Substitutions in a minibinder against a streptococcal YbaK-family protein

The target was a YbaK/proline--tRNA ligase associated domain protein from Streptococcus. Its site combined loops with parts of strands and helices, placing aromatic and aliphatic side chains beside polar groups and accessible backbone.

Target sequence: MDLFFRPIKENDSLLPSTVSKFIGSLEKANQIKVAEIDPQFADGKALSQAYNVPIEMEYNCLVVEAKRQKNKQLAAVLVPREKRINMNATLKRPLNASKVSFANLKEVLEKTTMEFGSITPVGLPKDWPILVDKSVQEQSEIIVGGGYVHSKLKISVESLQAFPNEVLFIEVLAKD

Starting minibinder, 65 residues: MKKKTKEKKLAKKALKLLDELIEQFGDPAAIAAYEEARFQIENGADGEQLYEDFKFYIESLKEKQ

Here is the predicted structure of the unmutated complex.
Amino acid sequence: MDLFFRPIKENDSLLPSTVSKFIGSLEKANQIKVAEIDPQFADGKALSQAYNVPIEMEYNCLVVEAKRQKNKQLAAVLVPREKRINMNATLKRPLNASKVSFANLKEVLEKTTMEFGSITPVGLPKDWPILVDKSVQEQSEIIVGGGYVHSKLKISVESLQAFPNEVLFIEVLAKD
Amino acid sequence: MKKKTKEKKLAKKALKLLDELIEQFGDPAAIAAYEEARFQIENGADGEQLYEDFKFYIESLKEKQ
């Protein structure tokens, strides 16, 4: 199967309203496209095999909780598919945190209105920083979830840098 | 037992429980959620907590049908 990316206009039903509204507010909205997928193939290897997507274009958006003393901060982490990460070694300093862990699922779903398995950096609360693995800098475009498991977004790296969120490029991957 | 070995055992147990749950539900949308849960467990998420969160999520999908 081939993956066909289309303009957001006339295809916004493939996305949660928070995601489509976020895109509509961007200066570079025209550099973001959407495709419908079969949800059973949304995972990295499955998407690659079913839709002929280069695995190096596929990025997973994780939500982490960063704690320091009494303060809690949710943040997104954008990592390549099929790679191990090292949260403790890589995320504490950029987040000014003493502890970083995966965020509570119910809280993430409530705050994003996204589906589990398709969390996306597109449309997250503006006060959530987005930490991006440096491998993204080797790409001009990346493929991420659309917020519903039946969709994917192709976004330019340029558009990601223009998000209203704080966007930081760091090294996230484990060396193990 | 080393910490990493114990964590691998707990992760393997959690993954088995997720496999059983997804097999019983079978919804294609649940497969995408399962693979994200698997990734998080393999990368240090609390497997028992994520299993309970996934179970709750599966039940919410049934309500939308």

All structures and effects on binding were computed rather than measured, and they may be mistaken. Target residues are labelled as such below, and all others belong to the binder.

The starting design met the target mainly through helices 2 and 3. A33, E36, A37, F54 and Y57 surrounded target F116, while Q40, N43 and A45 lay against target F102 and F39 rested on target L62. E36 formed a hydrogen bond with target N60, and N43 with the backbone of target I85.

The first mutant, A29->S, A37->P and D53->N, had much weaker predicted binding than the start. It could not be placed reliably on the target. A29 had been peripheral, whereas A37 had touched target F116 and D53 target L105. Proline lacks a backbone amide hydrogen and may have disrupted helix 2, although its effect was not isolated.

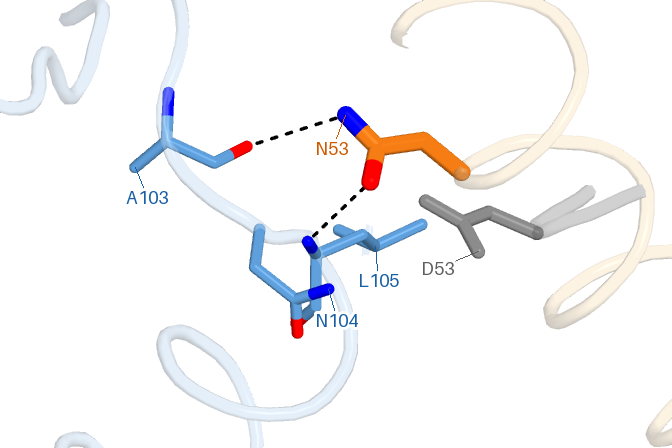
D53->N beside target A103, N104 and L105, with the old side chain in gray, the new one in orange and target residues in blue. Here and below, any dashes link polar atoms that lie close in one sampled model; a bond that most other predictions lack is treated as absent in the text.

Predicted binding also fell sharply with A33->M, E36->Q and F39->I. M33 stayed against target F116, but Q36 lost the hydrogen bond to target N60 and I39 no longer packed against target L62. Y57 also came away from target F116. The combined loss of polar and aromatic contacts probably contributed.

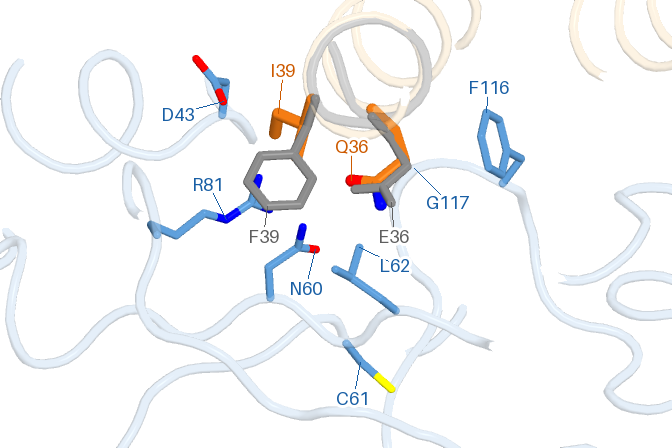
E36->Q and F39->I with target N60, L62, R81 and F116.

Combining P28->D, A32->S and A33->L made predicted binding far weaker. No dependable complex emerged. The two alanines had fitted against target V149 and F116, respectively, so added polarity at one or bulk at the other may have spoiled a close nonpolar fit.

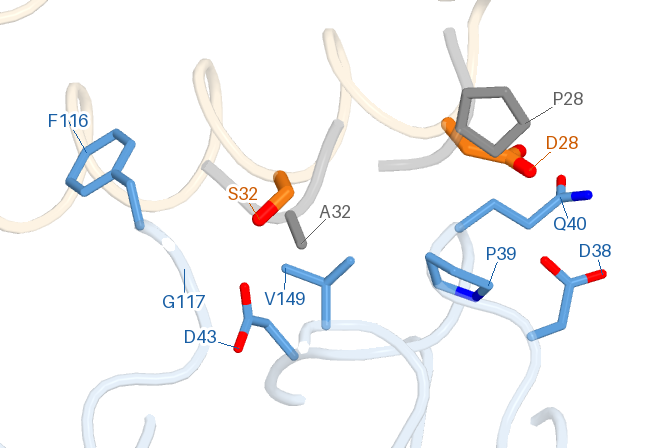
A32->S and P28->D near target P39, Q40 and V149.

E36->M alone weakened predicted binding. Methionine lay against target L62 and F116 but gave up the hydrogen bond to target N60, and A37 lost contact with target F116. New contacts from P28 and Q49 did not compensate, suggesting that position 36 needed its polar interaction more than extra hydrophobic surface.

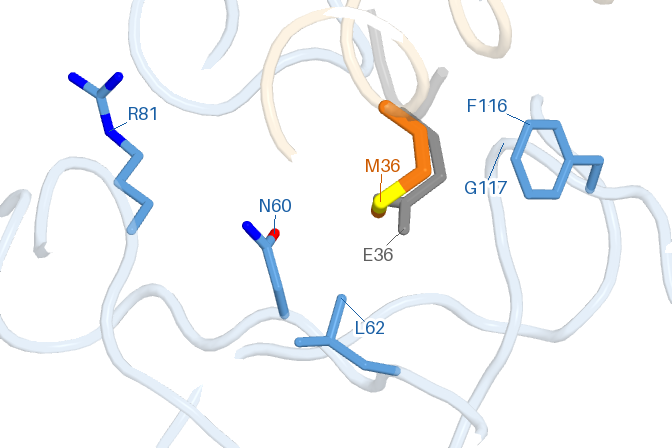
E36->M among target N60, L62 and F116.

The mutant E42->D was predicted to bind more weakly than the start. The shorter acid kept the backbone hydrogen bond with target R84 and added packing against it, so the local contacts did not explain the decline. Farther away, A32 separated from target V149 and A37 from target F116.

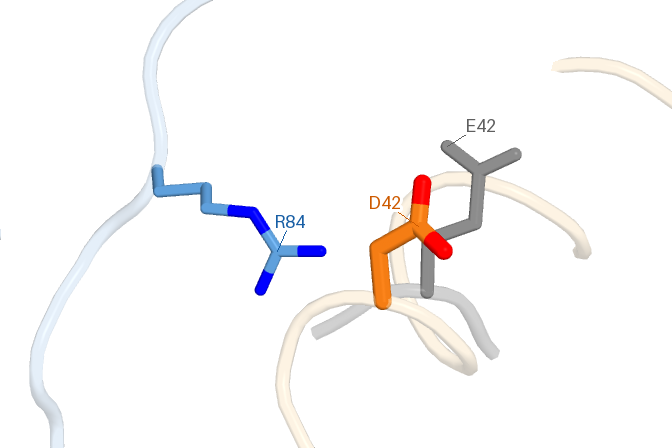
E42->D next to target R84.

With F54->M, predicted binding became stronger, and this mutant became the best design so far. Methionine retained the contact with target F116, although A37 lost its own. P28 now rested on target P39, and Q49 formed hydrogen bonds to the backbone of target F102 and A103. The same distant changes had accompanied E36->M, so they were not sufficient for a gain. A flexible side chain may simply have fitted the target's ring better than phenylalanine did.

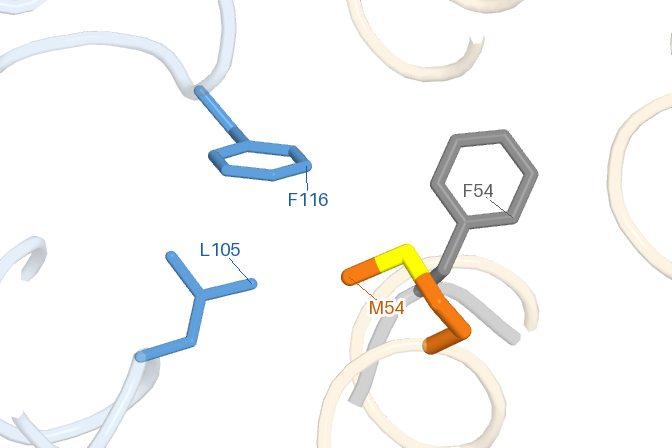
F54->M with target L105 and F116.

On that background, A45->F, M54->W and F56->Q gave much weaker predicted binding. The replaced residues had contacted target F102, F116 and K106, respectively, and the mutant had no reliable bound arrangement. Crowding by the two new rings was a plausible cause.

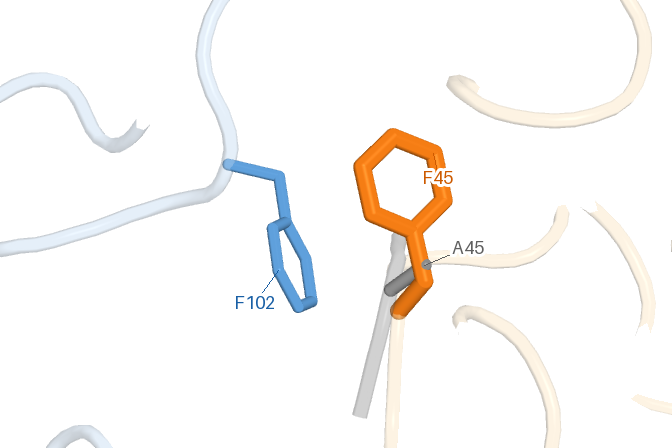
A45->F beside target F102.

A large drop in predicted binding followed E36->D, F39->Y and N43->K. The mutant's position on the target was uncertain. Shortening residue 36 and replacing the amide at 43 could have broken the hydrogen bonds to target N60 and I85, while the effect of tyrosine could not be separated.

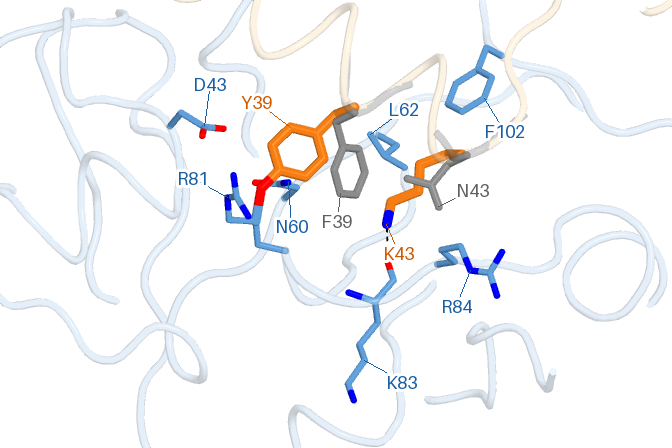
N43->K and F39->Y near target N60, L62, K83 and R84.

The single substitution P28->I left predicted binding weaker than that of the best design so far. Isoleucine still touched target P39, and E42 and N43 gained packing against target R84, so the contacts offered no clear explanation. Proline often suits the start of a helix, and its rigidity may have helped here.

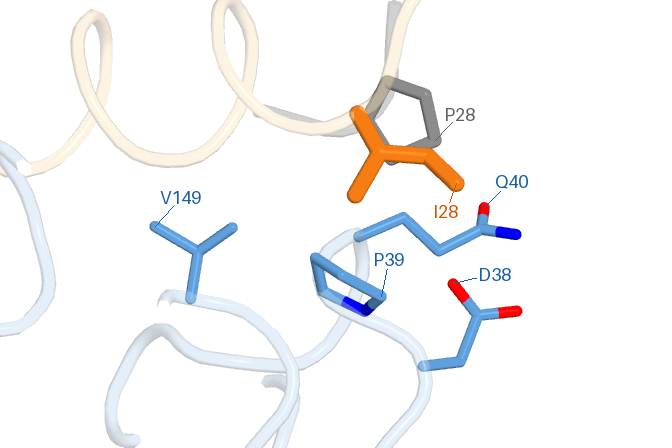
P28->I with target D38, P39, Q40 and V149.

Y57->A greatly weakened predicted binding. From helix 3, the tyrosine had spanned target L105, L109 and F116, whereas alanine only grazed this patch. A new contact between F56 and target L105 did not make up the loss. The patch appeared to need a large side chain to cover it.

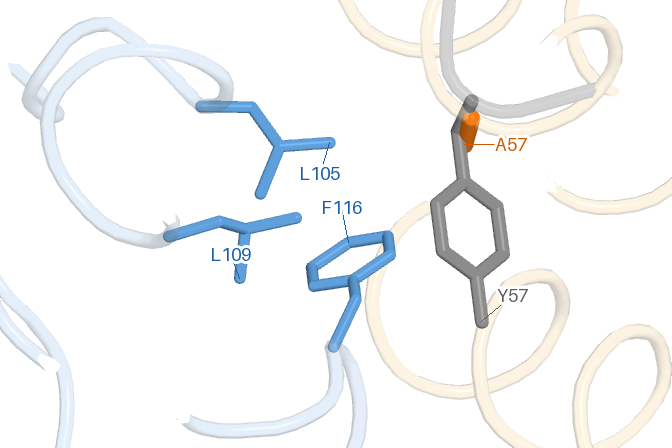
Y57->A facing target L105, L109 and F116.

The mutant carrying P28->A, A32->W and A45->Y was expected to bind far more weakly. No trustworthy complex was obtained. The original residues had sat against target P39, V149 and F102, respectively, and spaces that suited alanine may have been too tight for aromatic rings.

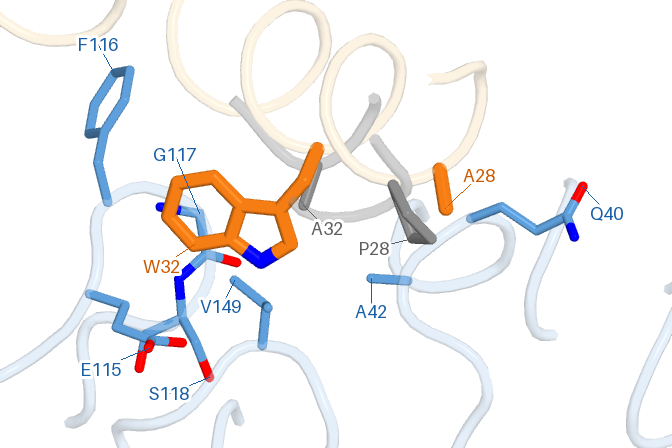
A32->W and P28->A, with the mutant overlaid on the earlier design's pose, near target Q40, F116 and V149.

For E36->L, E42->T and F56->Y, predicted binding was much weaker. Leucine stayed against target F116 but could not hydrogen bond to target N60, and T42 lost the backbone hydrogen bond with target R84. Y56 preserved the contact with target K106, making the polar losses the likelier explanation.

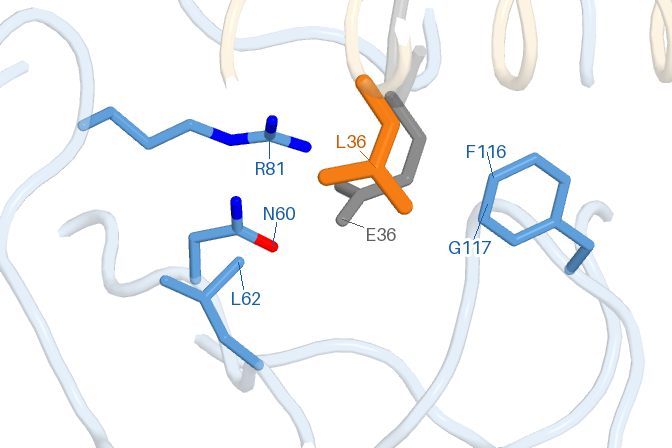
E36->L among target N60, L62 and F116.

Together, P28->I, F39->Y and N43->R weakened predicted binding. Y39 formed a hydrogen bond to the backbone of target R81, and E36 gained a salt bridge with that residue. However, I28 drew away from target P39, and R43 lay against target R84 without the hydrogen bond to target I85. Those losses may have outweighed the gains.

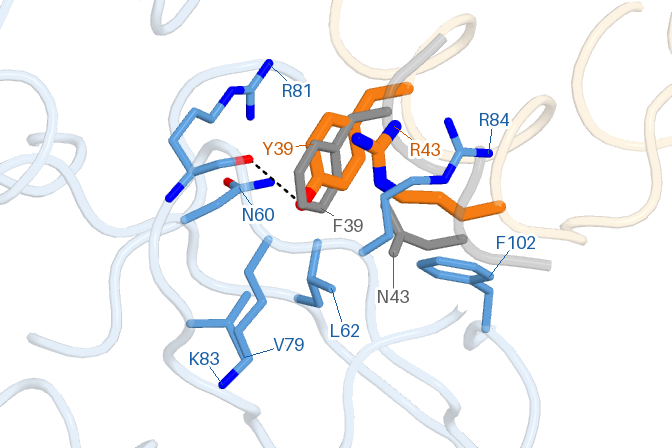
N43->R and F39->Y with target L62, R81 and R84.

Introducing A29->K, F39->Y and F56->W strengthened predicted binding, and all three joined M54 in the best design so far. Where alanine had hardly reached the target, K29 formed a salt bridge with target E115. Y39 kept a ring against target L62 and added a hydrogen bond to the backbone of target K83. The broader W56 covered target L105 and L109 as well as target K106, and D53 gained a hydrogen bond to target N104. Each substitution offered a plausible benefit, but none was tested alone.

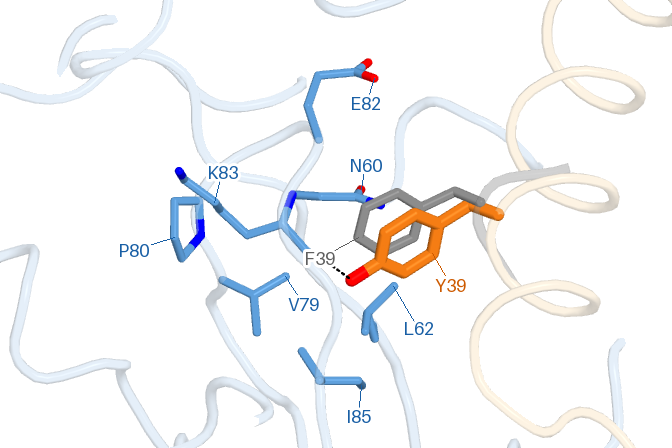
F39->Y beside target L62, V79 and K83.

Relative to this design, E36->L, A37->I and Y39->Q produced far weaker predicted binding. I37 gained packing against target F116, but L36 lost that contact and the hydrogen bond to target N60. Q39 bonded to target N60 instead, giving up the tyrosine's contacts with target L62 and K83. The replacement bond apparently could not stand in for both the glutamate and the ring.

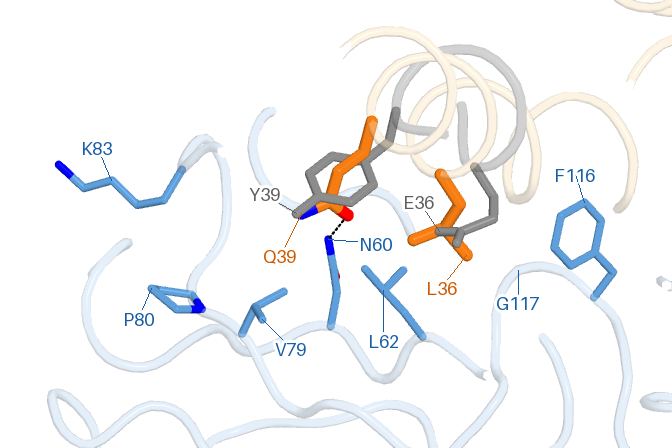
Y39->Q and E36->L with target N60, L62, K83 and F116.

Predicted binding declined steeply after A32->G, A33->L and Y57->A. L33 still touched target F116, but G32 lost target V149, A57 left the hydrophobic patch largely uncovered, and M54 parted from target F116. The result agreed with the earlier removal of Y57 alone, though the other substitutions may have added to it.

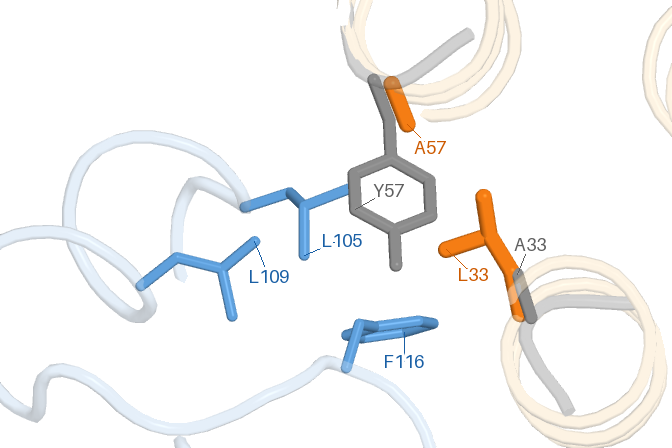
Y57->A and A33->L near target L105, L109 and F116.

P28->I, now tested alongside K29, Y39 and W56, again gave weaker predicted binding. Residue 28 shifted from target P39 to target Q40. Some contacts formed around target F116 and G117, but K29 lost its packing against target E115, and Q49 and D53 lost hydrogen bonds to target F102 and N104. Proline was thus preferred in both backgrounds.

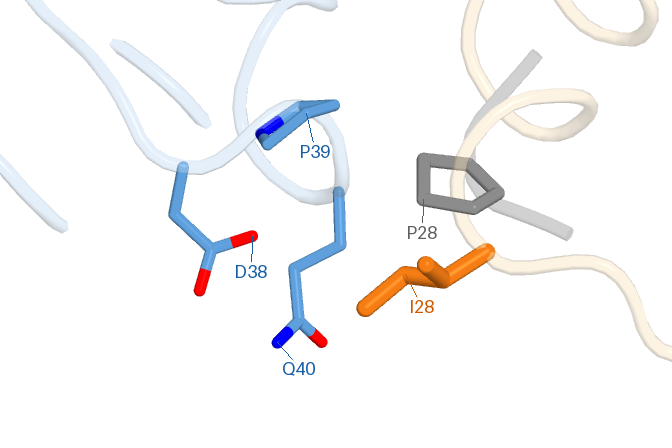
P28->I beside target D38, P39 and Q40.

The mutant with A33->G, E35->A and I58->S was predicted to bind more strongly, and its substitutions were kept. E35 had placed a negative charge close to target D43, and alanine maintained the packing while presumably relieving the repulsion. G33 only brushed target F116, while A37 regained contact with it. Residue 58 made no consistent target contact before or after. The three contributions could not be separated.

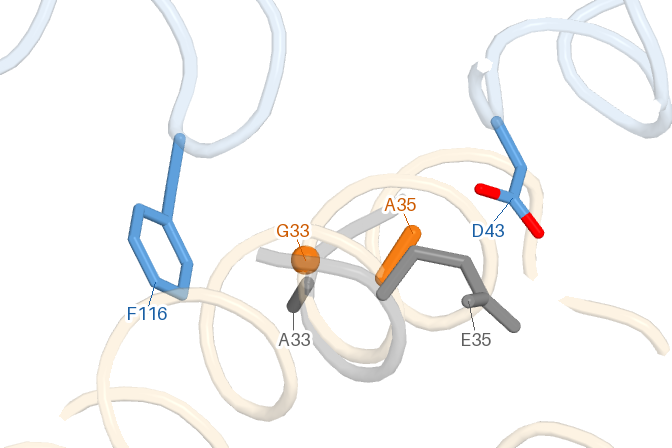
E35->A and A33->G with target D43 and F116.

This mutant was the best design overall, with a confidently modelled interface and far stronger predicted binding than the start. It carried A29->K, A33->G, E35->A, F39->Y, F54->M, F56->W and I58->S.

Final sequence: MKKKTKEKKLAKKALKLLDELIEQFGDPKAIAGYAEARYQIENGADGEQLYEDMKWYSESLKEKQ

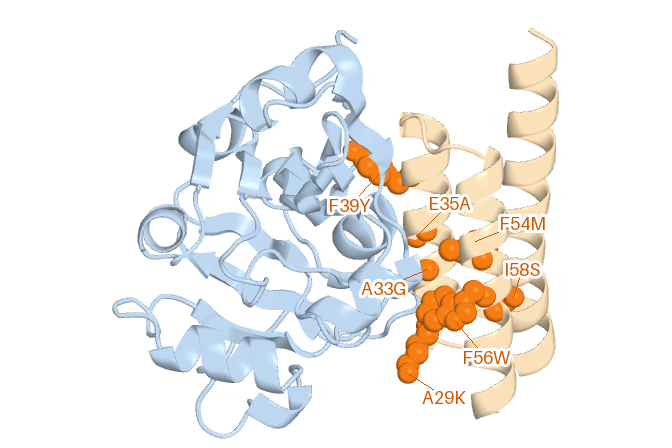
The whole final complex, with the target in pale blue, the binder in pale orange and side chains that differ from the start as orange spheres.

Overall, the predictions favored broad hydrophobic coverage of target L105, L109 and F116 by helix 3, with tyrosine at 57, flexible methionine at 54 and tryptophan at 56. On helix 2 they favored proline at 28 and glutamate at 36, hydrogen bonded to target N60. Single substitutions supported the choices at 28, 36, 54 and 57, as well as glutamate over aspartate at 42. Combined substitutions pointed less directly to a positive charge at 29 for target E115, a small neutral residue at 35 beside target D43, and tyrosine at 39 and asparagine at 43 to bond with the target's backbone. The predictions disfavored removing the ring at 57 or replacing E36 and, in combinations, placing proline at 37, a nonaromatic residue at 39, or bulky side chains at 32, 33, 37 and 45.